Q: What surface does the binder cover?

A: A mostly helical patch, mixing charged and nonpolar side chains, on Peptidase M23 from Flavobacterium, possibly just one domain of it. The structures and binding effects here may be plausible, but all are computed, not measured.

Q: The target sequence is: MKKSILLSAVALCFSLSFSSCKNNEEKLKDAQKDMIQAQKKLIKAESESMREYDNFRMKISKKITDNELAIADLKIKAIDGTMSQKQKFNAQVEKLEIKNMELKQTLDAYGTYNADTWDAFKKDIDARTAALEKDFEAINRK

The starting nanobody, numbered sequentially, is: QVQLVESGGGLVQVGGSLRLSCVVSGSISDSNIYGWYRQAPGKRREMVADILASWFHPYAGSVKGRFTISRDNAKKTSYLQMNNVKPEDTGVYYCRLFGKEEYWGQGTQVTVSS

This is the structural model for those sequences.
Amino acid sequence: MKKSILLSAVALCFSLSFSSCKNNEEKLKDAQKDMIQAQKKLIKAESESMREYDNFRMKISKKITDNELAIADLKIKAIDGTMSQKQKFNAQVEKLEIKNMELKQTLDAYGTYNADTWDAFKKDIDARTAALEKDFEAINRK
Amino acid sequence: QVQLVESGGGLVQVGGSLRLSCVVSGSISDSNIYGWYRQAPGKRREMVADILASWFHPYAGSVKGRFTISRDNAKKTSYLQMNNVKPEDTGVYYCRLFGKEEYWGQGTQVTVSS
Repeated sequence: MKKSILLSAVALCFSLSFSSCKNNEEKLKDAQKDMIQAQKKLIKAESESMREYDNFRMKISKKITDNELAIADLKIKAIDGTMSQKQKFNAQVEKLEIKNMELKQTLDAYGTYNADTWDAFKKDIDARTAALEKDFEAINRK
Repeated sequence: QVQLVESGGGLVQVGGSLRLSCVVSGSISDSNIYGWYRQAPGKRREMVADILASWFHPYAGSVKGRFTISRDNAKKTSYLQMNNVKPEDTGVYYCRLFGKEEYWGQGTQVTVSS
């Protein structure tokens, strides 16, 4: 009973007109082609977003690690000066360490990729990274 | 040729624990990152955890505090310790290695039963 519904649809198509049947088949094939192309575009867009997400996290993680190494070097650096000058230097190094730790916490808190928050997150991290780089340049001029 | 082989999947009761392993064979860059992803039926593959640096192991919010990612560089192995599992943790778990190149394992099934 239900099997003949499919046969009836095919038979109805042949009984209408040959031209109408061909036109409907062409529209179906065009719709399938459009769906496949849309799916390909979606898959490509998702892959590009994931690549950008991965690359940014890798870049910032490396920068934070490099900052930790630079801070470790600053902590063992022998500087000339008074006790007050040495204490000021150590306080500046501690401030760099705290800012670098805050970057680590911000990255950890972001979690998984979210397209709605990603651009704002990237902007915030880039700005804080650049500001911290300037702080490193300032301390190293001495 | 690089291959990733997951193991340790199976049936686990709600609230139970399971440890997944991923062994990497072949020559890989030291800069590559170990990760674990999962896919539930009818859902997209999602990140579970990555080892981006020694200090930075990001987790999906749904598993934070329950799952722990780790690695043994000498064995070229990453681990996912799954504690206090929930029914929503059911799915196929994939090991991922990424950086300059990207590799995926074939997956291991985890099924959480009540």

What comes of L52E/R96N, in CDR2 and CDR3?

A: Predicted binding is weaker. The changes add a negative charge and remove a positive one, but neither design has a reliable pose, so contacts offer no explanation.

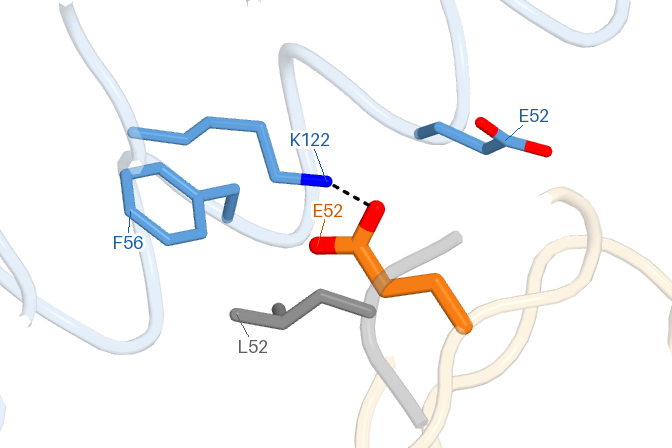
L52E near target E52, F56 and K122, the old binder laid onto the new pose, with old side chains gray, new ones orange and target residues blue. Dashes in these pictures mark polar contacts in a single prediction; the discussion ignores those that don't recur across predictions.

Q: And Y59K/G99A, in the same loops?

A: Predicted affinity is lower. An aromatic ring becomes a charged chain and a flexible glycine gains a methyl, again without a dependable pose to interpret.

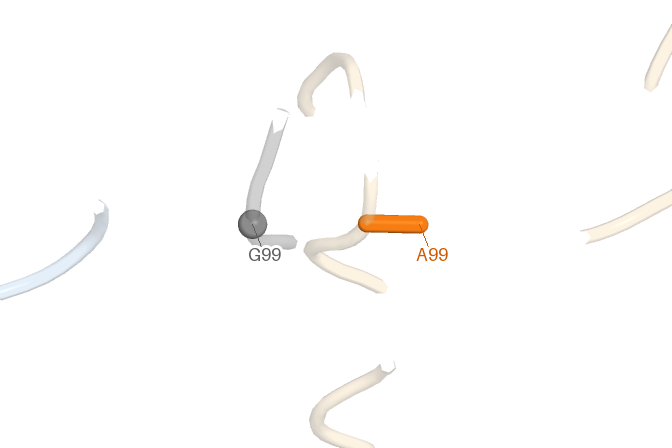
G99A, with no target residue close enough to draw.

Q: What about E101G, in CDR3?

A: The modelled interaction gets stronger, making this candidate the current lead. A pose emerges, though G101 makes no lasting target contact. Shedding a charge or freeing the loop may help indirectly.

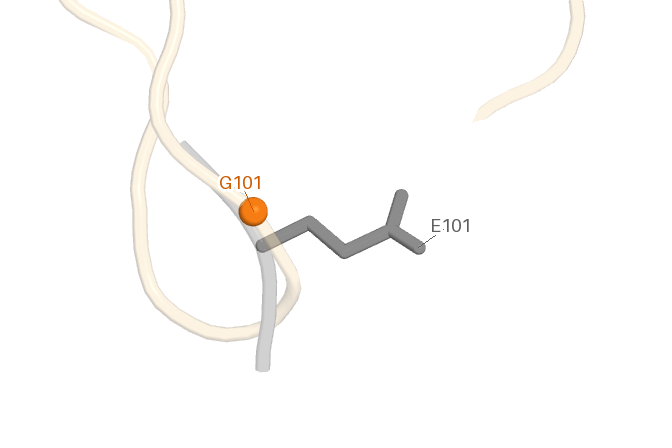
E101G, with no target residue within drawing range.

Q: How does I33Y/R96I, in CDR1 and CDR3, compare?

A: Predicted binding is much weaker. In the lead, I33 rests against target M58 and R96 forms a salt bridge with target D54. Isoleucine cannot supply that charge and tyrosine may crowd the methionine; either could explain why the pose becomes uncertain.

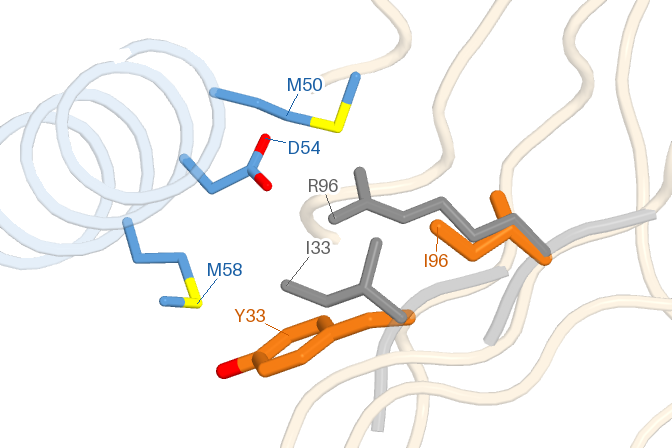
I33Y/R96I laid onto the earlier pose, near target M50, D54 and M58.

Q: What does L52A/F56M do in CDR2?

A: Predicted affinity is far lower, with no convincing pose. L52 lies against target R57 and M58 in the lead, and F56 against target L107 and D108. Shortening one and removing the other's ring probably sacrifices nonpolar packing.

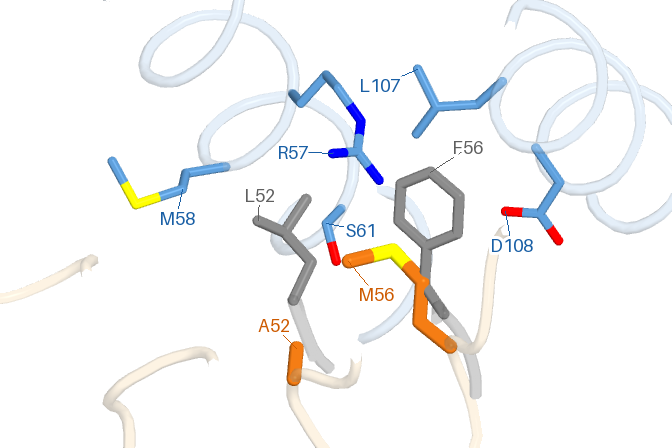
L52A/F56M near target R57, M58, S61, L107 and D108.

Q: And S31T/F98G, in CDR1 and CDR3?

A: Predicted binding is stronger, and both changes carry forward. T31 grazes target M58, where serine had no stable contact, while G98 only brushes target D54, which phenylalanine pressed against. Binder I33 now reaches D54, and framework M47 meets target G111 and makes a backbone hydrogen bond to T112.

The binder loses R44's salt bridge to target E46 and W55's contact with target S61, but its D50 also escapes the like charge of D54. Removing the ring may let it settle differently, though neither change is isolated.

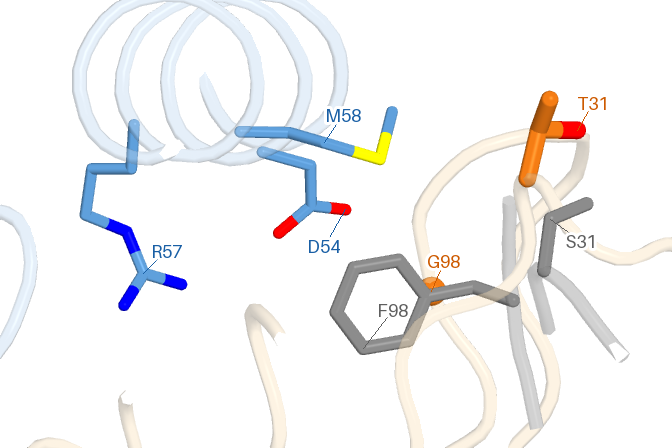
S31T/F98G near target D54, R57 and M58.

Q: What happens with I33Y/G99A?

A: The modelled interaction gets much weaker, and the pose is unreliable. In the current lead, I33 fits against target D54 and M58, and G99's backbone hydrogen-bonds to D54. Extra bulk at either position could disturb that arrangement.

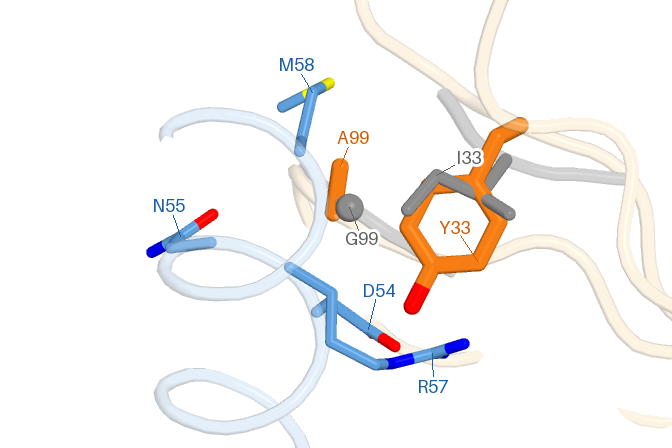
I33Y/G99A laid onto the earlier pose, near target D54, N55, R57 and M58.

Q: And G98R?

A: Predicted affinity is far lower, leaving no trustworthy pose. Arginine might seem a natural partner for target D54, which G98 skims. With the earlier result for phenylalanine, this suggests that the spot suits a small residue, or needs glycine's flexibility.

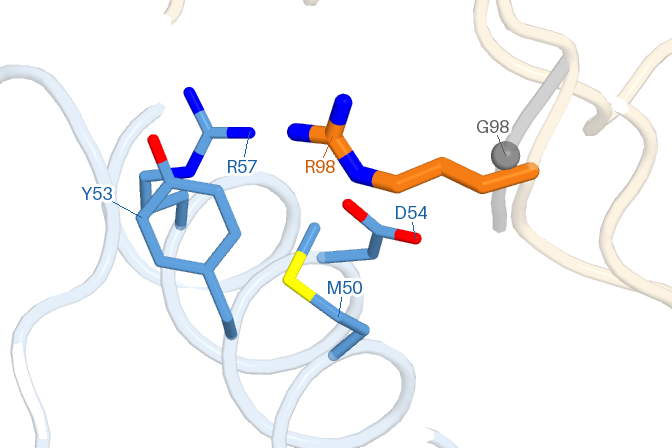
G98R laid onto the earlier pose, near target M50, Y53, D54 and R57.

Q: How does T31V/G99S fare?

A: Much weaker binding is predicted, without a settled pose. Valine removes T31's hydroxyl at the edge of target M58, while serine may strain the G99 backbone that bonds to target D54. Their effects cannot be separated.

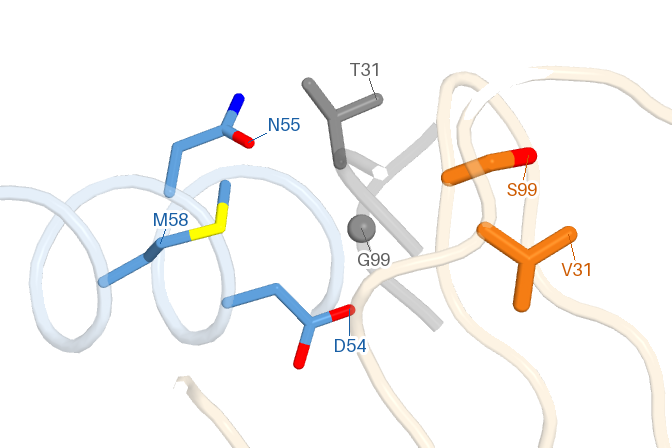
T31V/G99S laid onto the earlier pose, near target D54, N55 and M58.

Q: What about D50Q, in CDR2?

A: The modelled interaction gets far weaker. Binder D50 forms a salt bridge with target R57, which the longer, neutral glutamine cannot reproduce. Since this change alone leaves the pose uncertain, the charge pair probably helps anchor the binder.

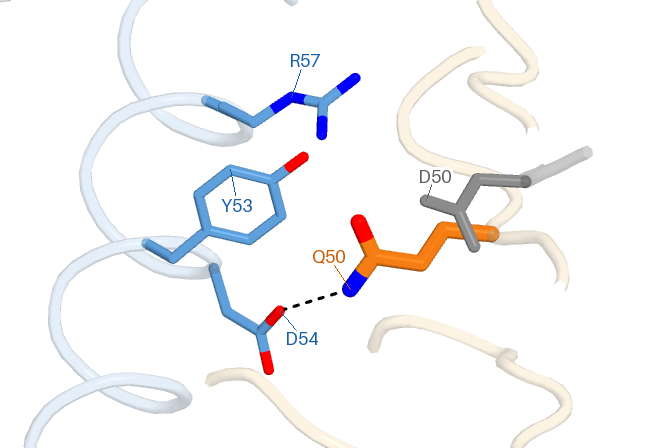
D50Q near target Y53, D54 and R57.

Q: And L52Y/P58K, both in CDR2?

A: Predicted affinity is much lower, with no clear pose. In the lead, L52 sits against target R57 and S61, and P58 lightly touches target R57 and D108. Tyrosine may be too large, and lysine could be repelled by R57 despite the nearby acid.

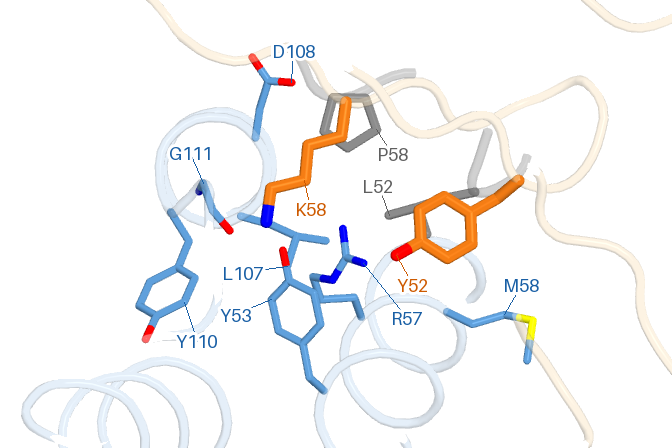
L52Y/P58K laid onto the earlier pose, near target Y53, R57, M58, L107, D108, Y110 and G111.

Q: What follows from Y59V/R96Y?

A: Predicted binding is far weaker, and the placement is doubtful. Y59 only grazes target D108, whereas R96 pairs with target D54, despite lying near the positive R57. Losing that salt bridge is a plausible cause, though valine may contribute.

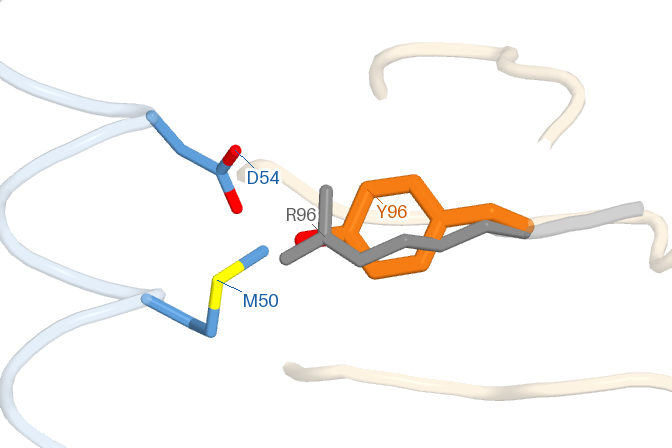
R96Y laid onto the earlier pose, near target M50 and D54.

Q: And I33T/F56L?

A: The modelled interaction gets much weaker, and no reliable pose remains. Threonine offers less nonpolar surface to target D54 and M58, and leucine may not span target S61, K104, L107 and D108 as the F56 ring does.

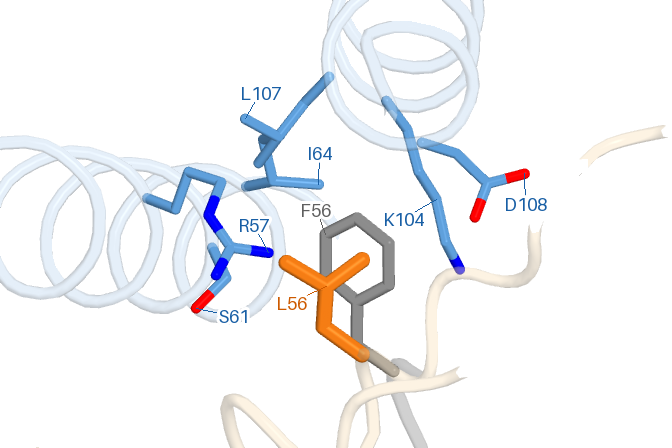
F56L laid onto the earlier pose, near target R57, S61, I64, K104, L107 and D108.

Q: What does P58T do?

A: Predicted affinity is about the same, so the lead stays. Replacing proline's light contacts, threonine hydrogen-bonds to target R57 and lies against G111 and T112. Binder R44 regains target E46, and L52 regains target M58. However, binder M47 loses G111 and T112, F56 loses target K104, and D50 again approaches target D54. Gains and losses apparently cancel.

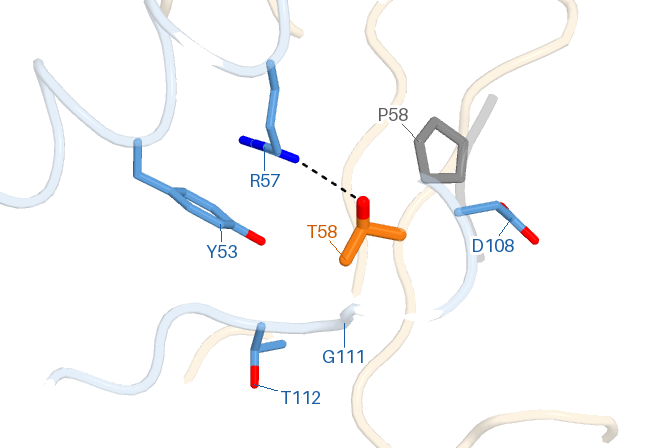
P58T near target Y53, R57, D108, G111 and T112.

Q: How about L52H?

A: Predicted binding is much weaker, with no dependable pose. A polar ring replaces the leucine lying along target R57 and S61. Together with the glutamate, alanine and tyrosine candidates, this suggests a need for a medium-sized aliphatic side chain.

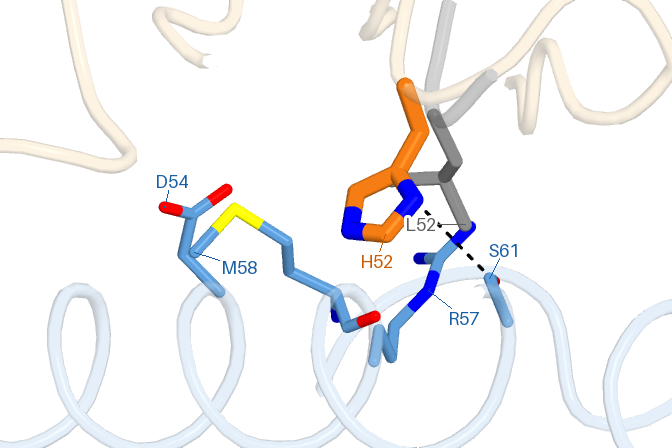
L52H near target D54, R57, M58 and S61.

Q: And S54E/P58L, in CDR2?

A: Predicted affinity is higher, and this candidate becomes the current lead. Binder position 54 has no persistent contact before or after, but L58 nestles against target L107 and D108, more closely than proline met the surface. Binder F56 trades D108 for target I64, and H57 and Y59 gain backbone hydrogen bonds to target K104 and D108, respectively. The contacts point toward leucine, although a contribution from glutamate remains possible.

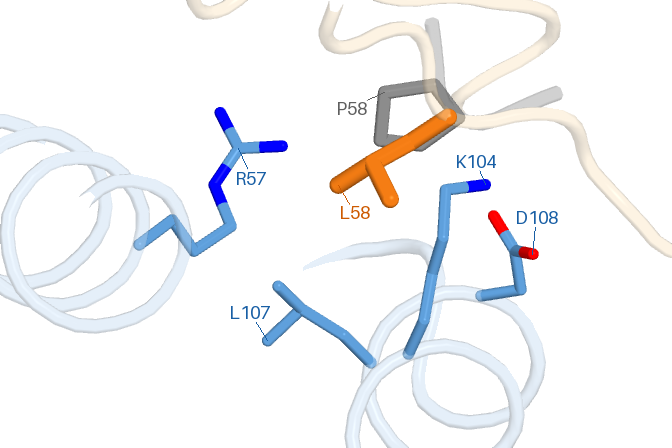
P58L near target R57, K104, L107 and D108.

Q: What about L58Y/G98R?

A: The modelled interaction gets far weaker, and the pose is uncertain. Tyrosine replaces the leucine against target L107 and D108, and arginine adds bulk beside target D54. G98R already has a similarly large effect alone, so this says little about tyrosine.

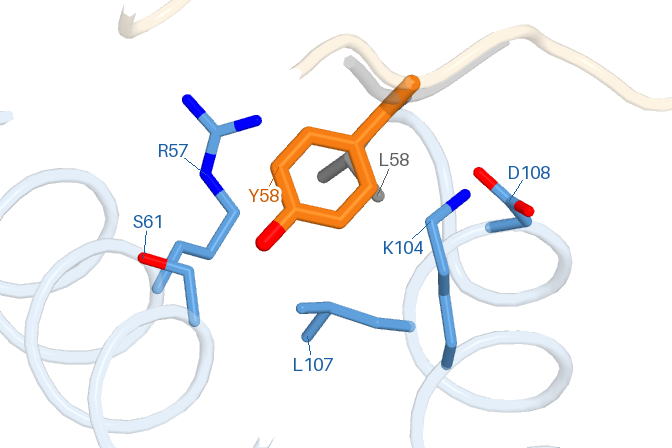
L58Y laid onto the earlier pose, near target R57, S61, K104, L107 and D108.

Q: And R96S/G99L?

A: Predicted binding is much weaker, without a credible pose. Both residues hold target D54 in the lead: serine gives up R96's salt bridge, and leucine may distort G99's backbone hydrogen bond.

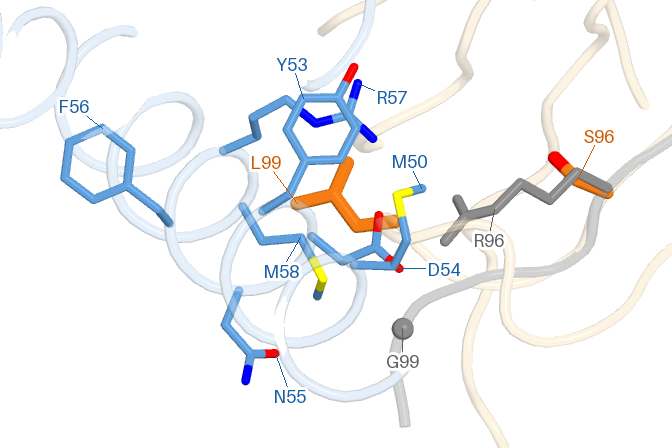
R96S/G99L laid onto the earlier pose, near target M50, Y53, D54, N55, F56, R57 and M58.

Q: Which design is best overall?

A: The one carrying S31T/S54E/P58L/F98G/E101G. Its predicted binding is far stronger than the starting design's, with moderate confidence in the interface.

Its sequence is: QVQLVESGGGLVQVGGSLRLSCVVSGSISDTNIYGWYRQAPGKRREMVADILAEWFHLYAGSVKGRFTISRDNAKKTSYLQMNNVKPEDTGVYYCRLGGKGEYWGQGTQVTVSS

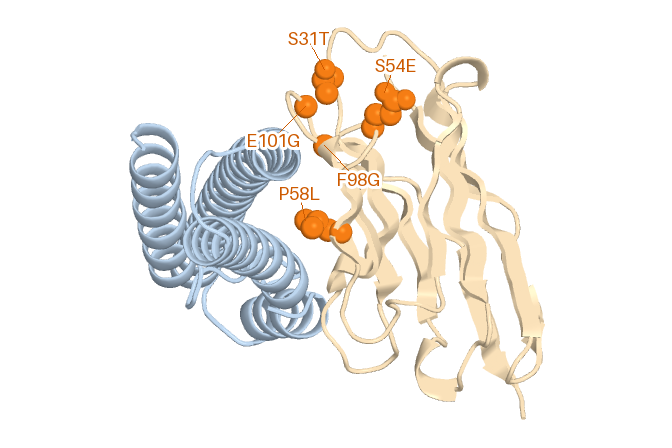
The final complex, target pale blue and binder pale orange, with side chains that differ from the start as orange spheres.

Q: What does this target want from a binder?

A: The predictions favor complementary charges: binder D50 against target R57, R96 against target D54, and framework K64 against target D108. Backbone hydrogen bonds add links from binder G99 to D54, H57 to K104, Y59 to D108 and M47 to T112.

Around these, they favor well-fitted nonpolar side chains: binder I33 on target D54 and M58, L52 on R57 and S61, L58 on L107 and D108, and the aromatic F56 across S61, I64, K104 and L107. In CDR3 they favor glycine at 98, 99 and 101.

The clearest things to avoid for predicted binding are glutamine at binder position 50, histidine at 52 and arginine at 98, each shown by a single change. Replacing I33, F56, R96 or G99 also looks costly, but that evidence comes only from paired changes.